Editing a minibinder against a phospholipase A2 domain-containing protein

The target was a phospholipase A2 domain-containing protein from Eubacteriales.

Target sequence, possibly a single domain: MAAAQKKAIAFPVYGNWCGPYYGSGTPIDLLDKGCKNHDVCYENKGRHKCSCDKTFLSYINTNYNKMTGVKQKAMAKVIKAWLQIKTSNVTKKGGNFSCKK

Starting binder sequence: SELKEELKKMLKSLQEMKDALKDLISIYKKDKGGVGFDDDDDDDDDDDDDDLDDEMAAFMRFAKQQKKKYQKQRRRLKKLLKQ

Folding the sequences together gives this model.
Amino acid sequence: MAAAQKKAIAFPVYGNWCGPYYGSGTPIDLLDKGCKNHDVCYENKGRHKCSCDKTFLSYINTNYNKMTGVKQKAMAKVIKAWLQIKTSNVTKKGGNFSCKK
Amino acid sequence: SELKEELKKMLKSLQEMKDALKDLISIYKKDKGGVGFDDDDDDDDDDDDDDLDDEMAAFMRFAKQQKKKYQKQRRRLKKLLKQ
């Protein structure tokens, strides 16, 4: 049974698109759809592009109150905070906290 | 003063990240075993490898690493505000 081990790095995957890898398939909900659009944005514009991160942050802020699942909402908060940190100008020194302009 | 505002926003975002991770960990603990009645399957046994525990352990490790990383960054930012 080959499915005993997941290939995802220790990061839990939410839905089909939220995770460390480019996803596939139909998004399962509003958060997952945002994750898909973000993955596509990175593919098109470059990994860690600030415009992609800012767009996703805005998407979450606009759609949060339409999200119904408890895990969905909690994961959305984690992603929102992560995007706020990545798009902040004060973390340039940290490298991987700062998005690319 | 613009830099001060950016530092304050960053400190707030780090606090929100910490709170959001805490909430998510609590949800995962409830599903895993606190009460023992996840009504669903979540995991398909036919995969039989539900590594649900492995995935939860990986998430918990990730969440702990992020908390440590953000607490370290928070201490750095506080030092900058003191200067």

All structures and effects on binding described here were predicted by computation, and none was measured.

1. The first design combined D47M and D49S, replacing two aspartates in the binder's acidic loop. Neither had assignable contacts, because the starting binder could not be placed reliably on the target. The pair was predicted to be harmless but of no benefit. There was still no dependable binding mode, suggesting that trimming the loop's charge this far was not enough to create an interface. The starting sequence remained the best design so far.

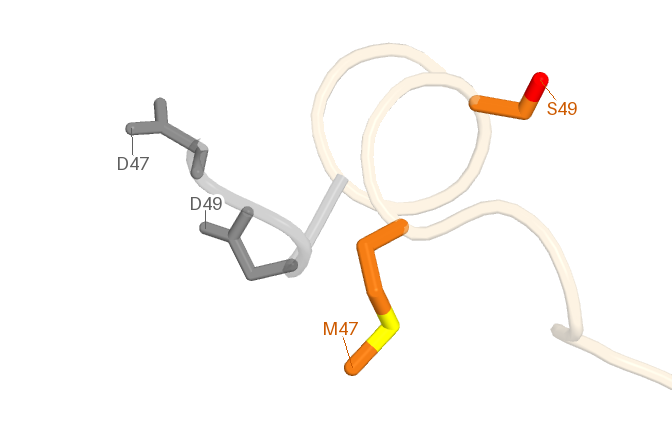
Binder edits D47M and D49S, with old side chains gray and new ones orange; target residues, blue in close-ups, are too distant to appear here. Only one of the repeated predictions is pictured each time, with dashes for its possible hydrogen bonds; the description keeps to bonds found in a majority of the models.

2. M17Y in the binder's first helix was combined with K69A and Q73E in its second, again at positions without assignable contacts. Together these edits were predicted to be helpful. The binder now took a defined position, with Y17 against target V78, A81, W82, I85 and F97, and both A69 and E73 against target F97. A broad aromatic ring plausibly suited this hydrophobic patch, although the credit could not be divided among the edits. All three were carried forward.

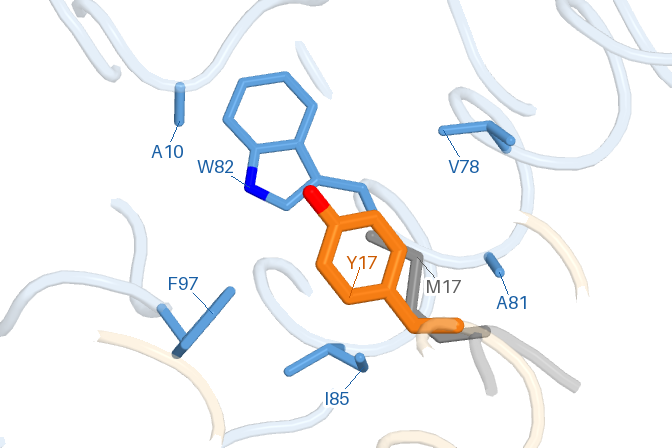
Binder edit M17Y with target A10, V78, A81, W82, I85 and F97.

3. A20F enlarged a first-helix alanine that rested against target K77 and V78. Compared with the best design so far, it was predicted to be very harmful, and the binder lost its defined placement. The helices probably approached closely enough here to admit a methyl group but not a phenyl ring. A20 was retained.

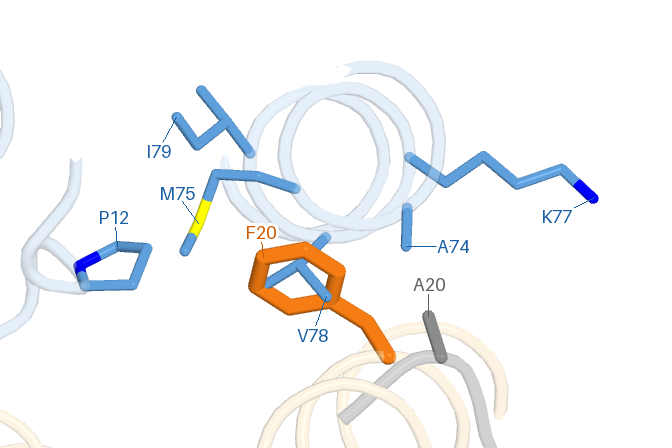
Binder edit A20F with target P12, A74, M75, K77, V78 and I79.

4. The next design carried A20W, Y28D and E73W. Binder A20 had touched target K77 and V78, and binder E73 had touched target F97. Y28, in the first helix, had lain against target K71 and M75 and hydrogen-bonded to the backbone of target V13. The combination was predicted to be very harmful and was discarded. No reliable complex emerged. Crowding at position 20 may have recurred, but the other edits could also have contributed.

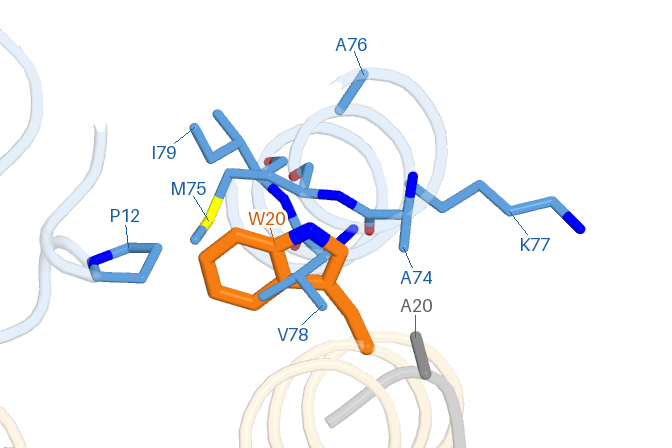
Binder edit A20W with nearby target residues, including A74, M75, K77 and V78.

5. M10I, Y28Q and Y70R were made together. Binder M10 had contacted target N89, binder Y28 had engaged target V13, K71 and M75, and binder Y70 had only grazed target F97. The predicted effect was very harmful, leaving the binder's position uncertain, and none of the edits was kept. Loss of the Y28 ring, shared with the previous design, was one possible cause, though it was never tested alone.

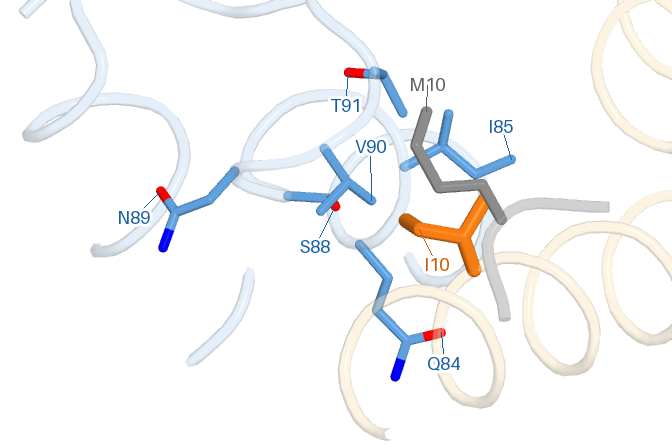
Binder edit M10I with target Q84, I85, S88, N89, V90 and T91.

6. Y17R replaced the binder tyrosine lying among target V78, A81, W82, I85 and F97. This edit was predicted to be very harmful, with no convincing bound arrangement remaining. Arginine probably failed because it removed the ring and brought a charge into a nonpolar patch, where shedding water is costly. Y17 stayed.

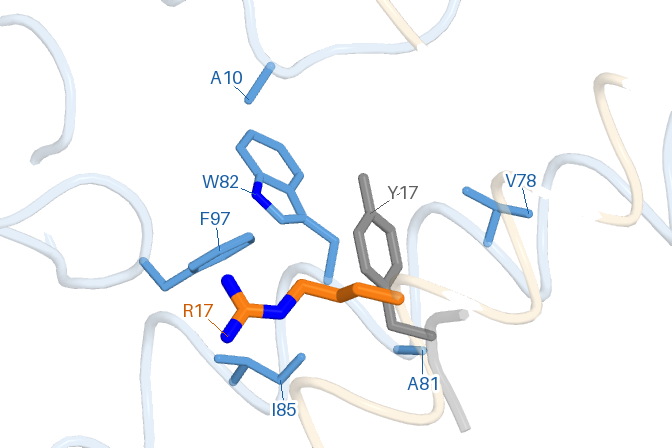
Binder edit Y17R with target A10, V78, A81, W82, I85 and F97.

7. L24Y was paired with A58N. In the first helix, L24 had touched target A74, M75 and V78, while A58 in the second had no consistent partner. The pair was predicted to be very helpful. The binder shifted, placing Y24 against target P12, K71, A74 and M75. Binder Y17 left target A81 and W82, reaching target I9 and hydrogen-bonding to the backbone of target A10, and binder Y28 lost its bond to target V13. Since N58 still made no lasting contact, the larger surface of Y24 seemed the likelier cause, though it was not isolated. This became the best design so far.

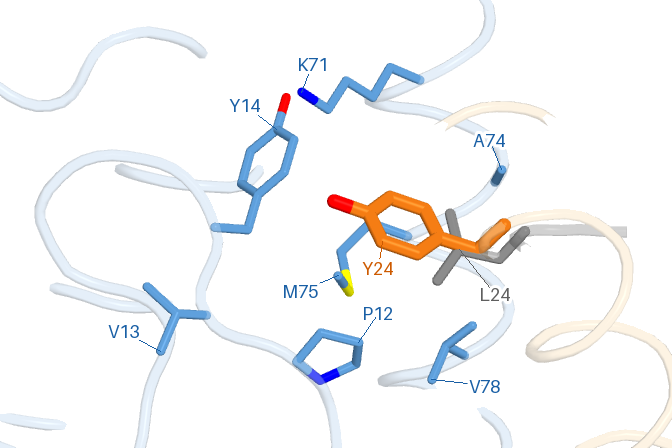
Binder edit L24Y with target P12, V13, Y14, K71, A74, M75 and V78.

8. F62V and R76Q altered the second helix, where F62 had covered target A10, F11 and P12, and R76 had met target G95. These edits were predicted to be very harmful and were dropped. In the shifted complex, V62 reached only target A10, and Q76 merely brushed target K92. Valine offers less surface and favors helices less than phenylalanine, either of which could have mattered alongside the loss of arginine.

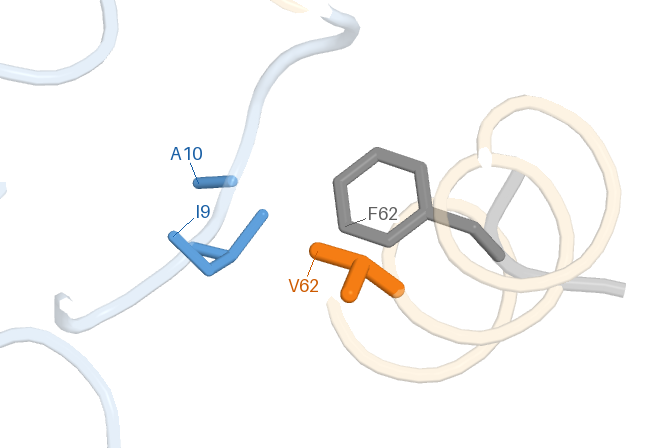
Binder edit F62V with target I9 and A10.

9. E16T changed a first-helix glutamate that lightly touched target A81 and Q84. It was predicted to be harmful, so E16 was retained. T16 still grazed target A81, and the small contact changes elsewhere offered no clear explanation. Threonine's weaker preference for helices may have played a part.

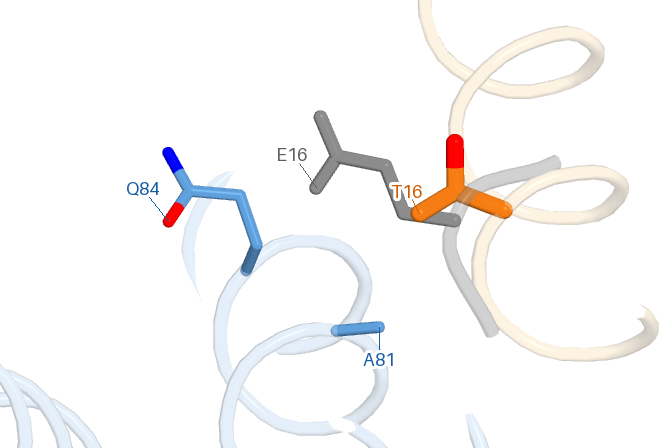
Binder edit E16T with target A81 and Q84.

10. F62L substituted leucine for the binder ring lying on target A10, F11 and P12. A harmful effect was predicted, and the edit was set aside. L62 found no steady partner, and the binder moved, separating its Y17 from target I9 and its L21 from target P12. Hydrophobicity alone was apparently insufficient at position 62.

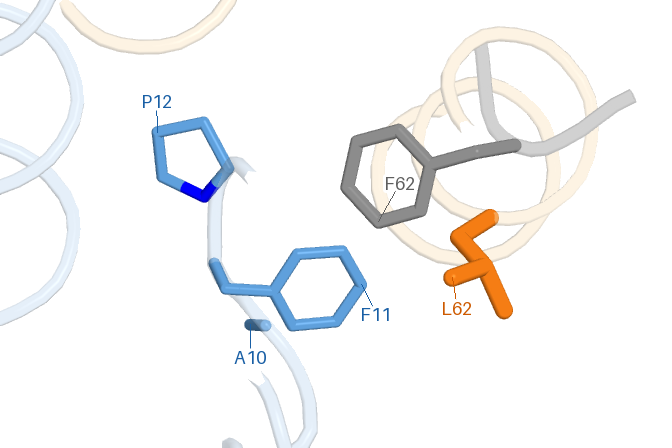
Binder edit F62L with target A10, F11 and P12.

11. F62W substituted tryptophan for the same ring on target A10, F11 and P12. This edit was predicted to be helpful. W62 settled against target V13 and P20. As the binder shifted, its M10, S13 and L14 met target N89, I85 and F97, respectively, while its Y17 left target I9 and A10. The larger ring probably fitted the target's loop surface better. The W62 variant became the best design so far.

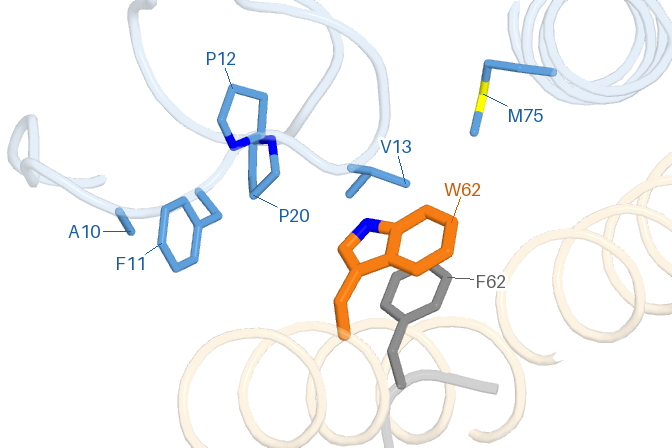
Binder edit F62W with target A10, F11, P12, V13, P20 and M75.

12. W62S put a small polar residue in place of the tryptophan touching target V13 and P20. The change was predicted to be very harmful. S62 hydrogen-bonded to the backbone of target I9 and A10, but the binder was displaced, and its L14 and Y17 both lost target F97. The new bonds apparently could not replace broad nonpolar packing. W62 was kept.

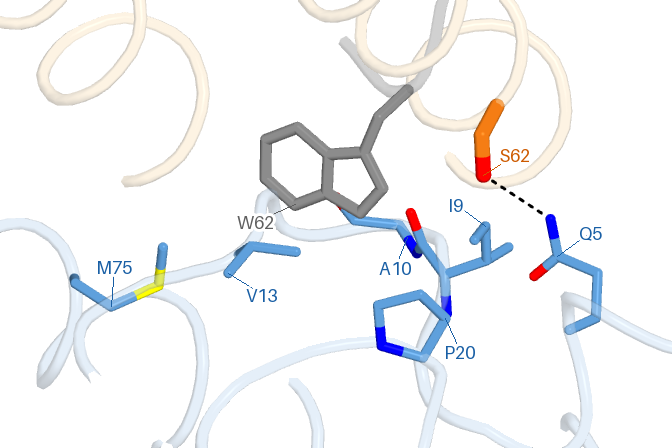
Binder edit W62S with target Q5, I9, A10, V13, P20 and M75.

13. E73R reversed the charge of a second-helix residue resting on target F97. The reversal was predicted to be harmful and was not adopted. R73 kept that contact and added target W82, while binder L14 lost target F97. The contacts did not clearly explain the result, although a positive charge may have been less welcome on this lysine-rich target.

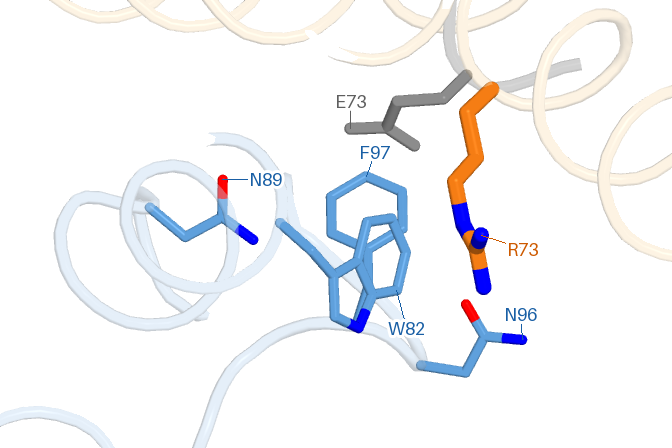
Binder edit E73R with target W82, N89, N96 and F97.

14. S13K, W62F and E73I changed binder residues that had touched, in turn, target I85, target V13 and P20, and target F97. As a set, they were predicted to be very harmful, and none was retained. K13 only skimmed target Q84 and I85, F62 returned to target A10, F11 and P12, and I73 stayed on target F97. In the shifted complex, binder Y24 lost a hydrogen bond it had acquired to the backbone of target V13. Undoing F62W probably accounted for part of the decline.

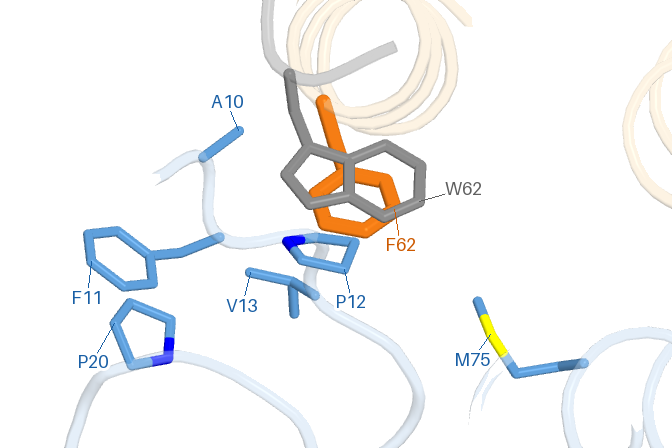
Binder edit W62F with target A10, F11, P12, V13, P20 and M75.

15. A20G and Q66G placed a glycine in each binder helix. A20 had fitted against target K77 and V78, whereas Q66 had scarcely reached target N96. The pair was predicted to be harmful and was discarded. G20 and G66 made only faint contact with target V78 and F97, respectively, and the binder moved, breaking the bond from its Y24 to target V13. Lost methyl packing and more flexible helices were both plausible causes.

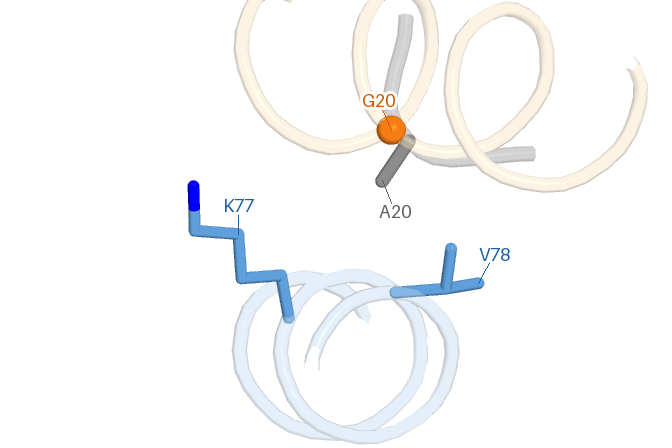
Binder edit A20G with target K77 and V78.

16. S13Y and D31E were made in the first helix, where S13 had touched target I85 and D31 had formed a salt bridge with target K71. These edits were predicted to be helpful. Y13 spread across target Q84, I85 and S88, while E31 kept the salt bridge and also lay against that lysine. Binder E73 and R76 gained hydrogen bonds to target N89 and T91, respectively. Either longer side chain could have improved the fit, and both were carried forward.

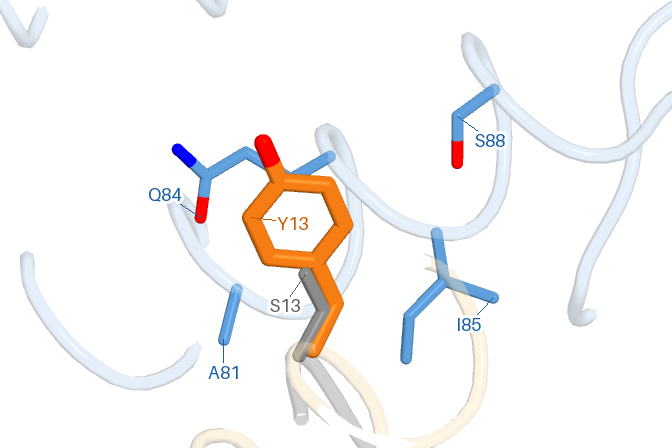
Binder edit S13Y with target A81, Q84, I85 and S88.

17. L14A and E73D shortened two binder side chains. L14 had contacted target I85 and F97, while E73 had touched target F97 and hydrogen-bonded to target N89. The predicted effect was very harmful, and neither edit was kept. A14 hardly reached target I85, D73 moved to target G95, and binder Y17 also lost target F97 as the complex rearranged. The shorter residues probably undid the packing around that ring.

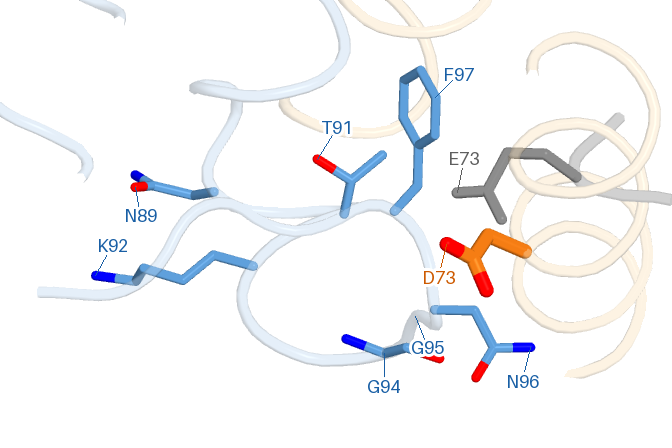
Binder edit E73D with nearby target residues, including N89, T91, G95 and F97.

Design 16 was the best overall, with predicted binding far better than that of the start and a confidently modelled interface. It carried S13Y, M17Y, L24Y, D31E, A58N, F62W, K69A and Q73E.

Final binder sequence: SELKEELKKMLKYLQEYKDALKDYISIYKKEKGGVGFDDDDDDDDDDDDDDLDDEMANFMRWAKQQKKAYQKERRRLKKLLKQ

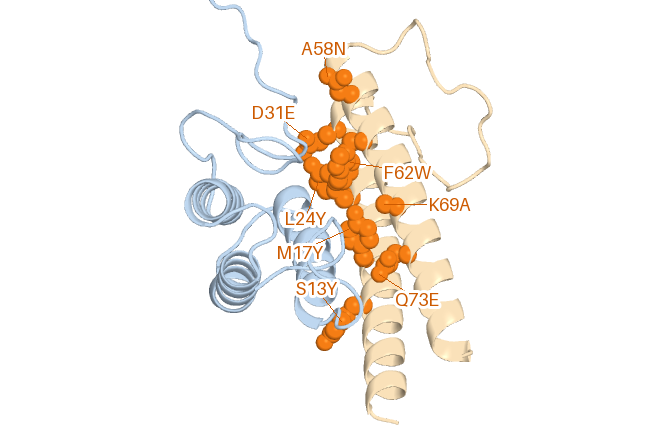
The final complex, with the target pale blue, the binder pale orange and side chains that differ from the start shown as orange spheres.

Against this target, the predictions favored aromatic side chains at the center of the interface. Binder Y17 covered target V78, W82, I85 and F97, and binder W62 covered target V13 and P20, with single edits supporting both choices. Binder Y24, introduced in a pair, met target V13, Y14, K71, A74 and M75 and bonded to the V13 backbone. Between the two tyrosines, position 20 favored alanine against target K77 and V78.

The evidence for the surrounding positions came mostly from combined edits. It favored tyrosine at binder position 13 along target Q84, I85 and S88, and binder L14, A69 and E73 around target F97. Binder E31 paired with target K71, while binder E73 and R76 supplied hydrogen bonds to target N89 and T91. The predictions argued against bulk at binder position 20, arginine at 17 or 73, threonine at 16 and smaller residues at 62. Less directly, they disfavored glycines in the helices and shortening the side chains around target F97.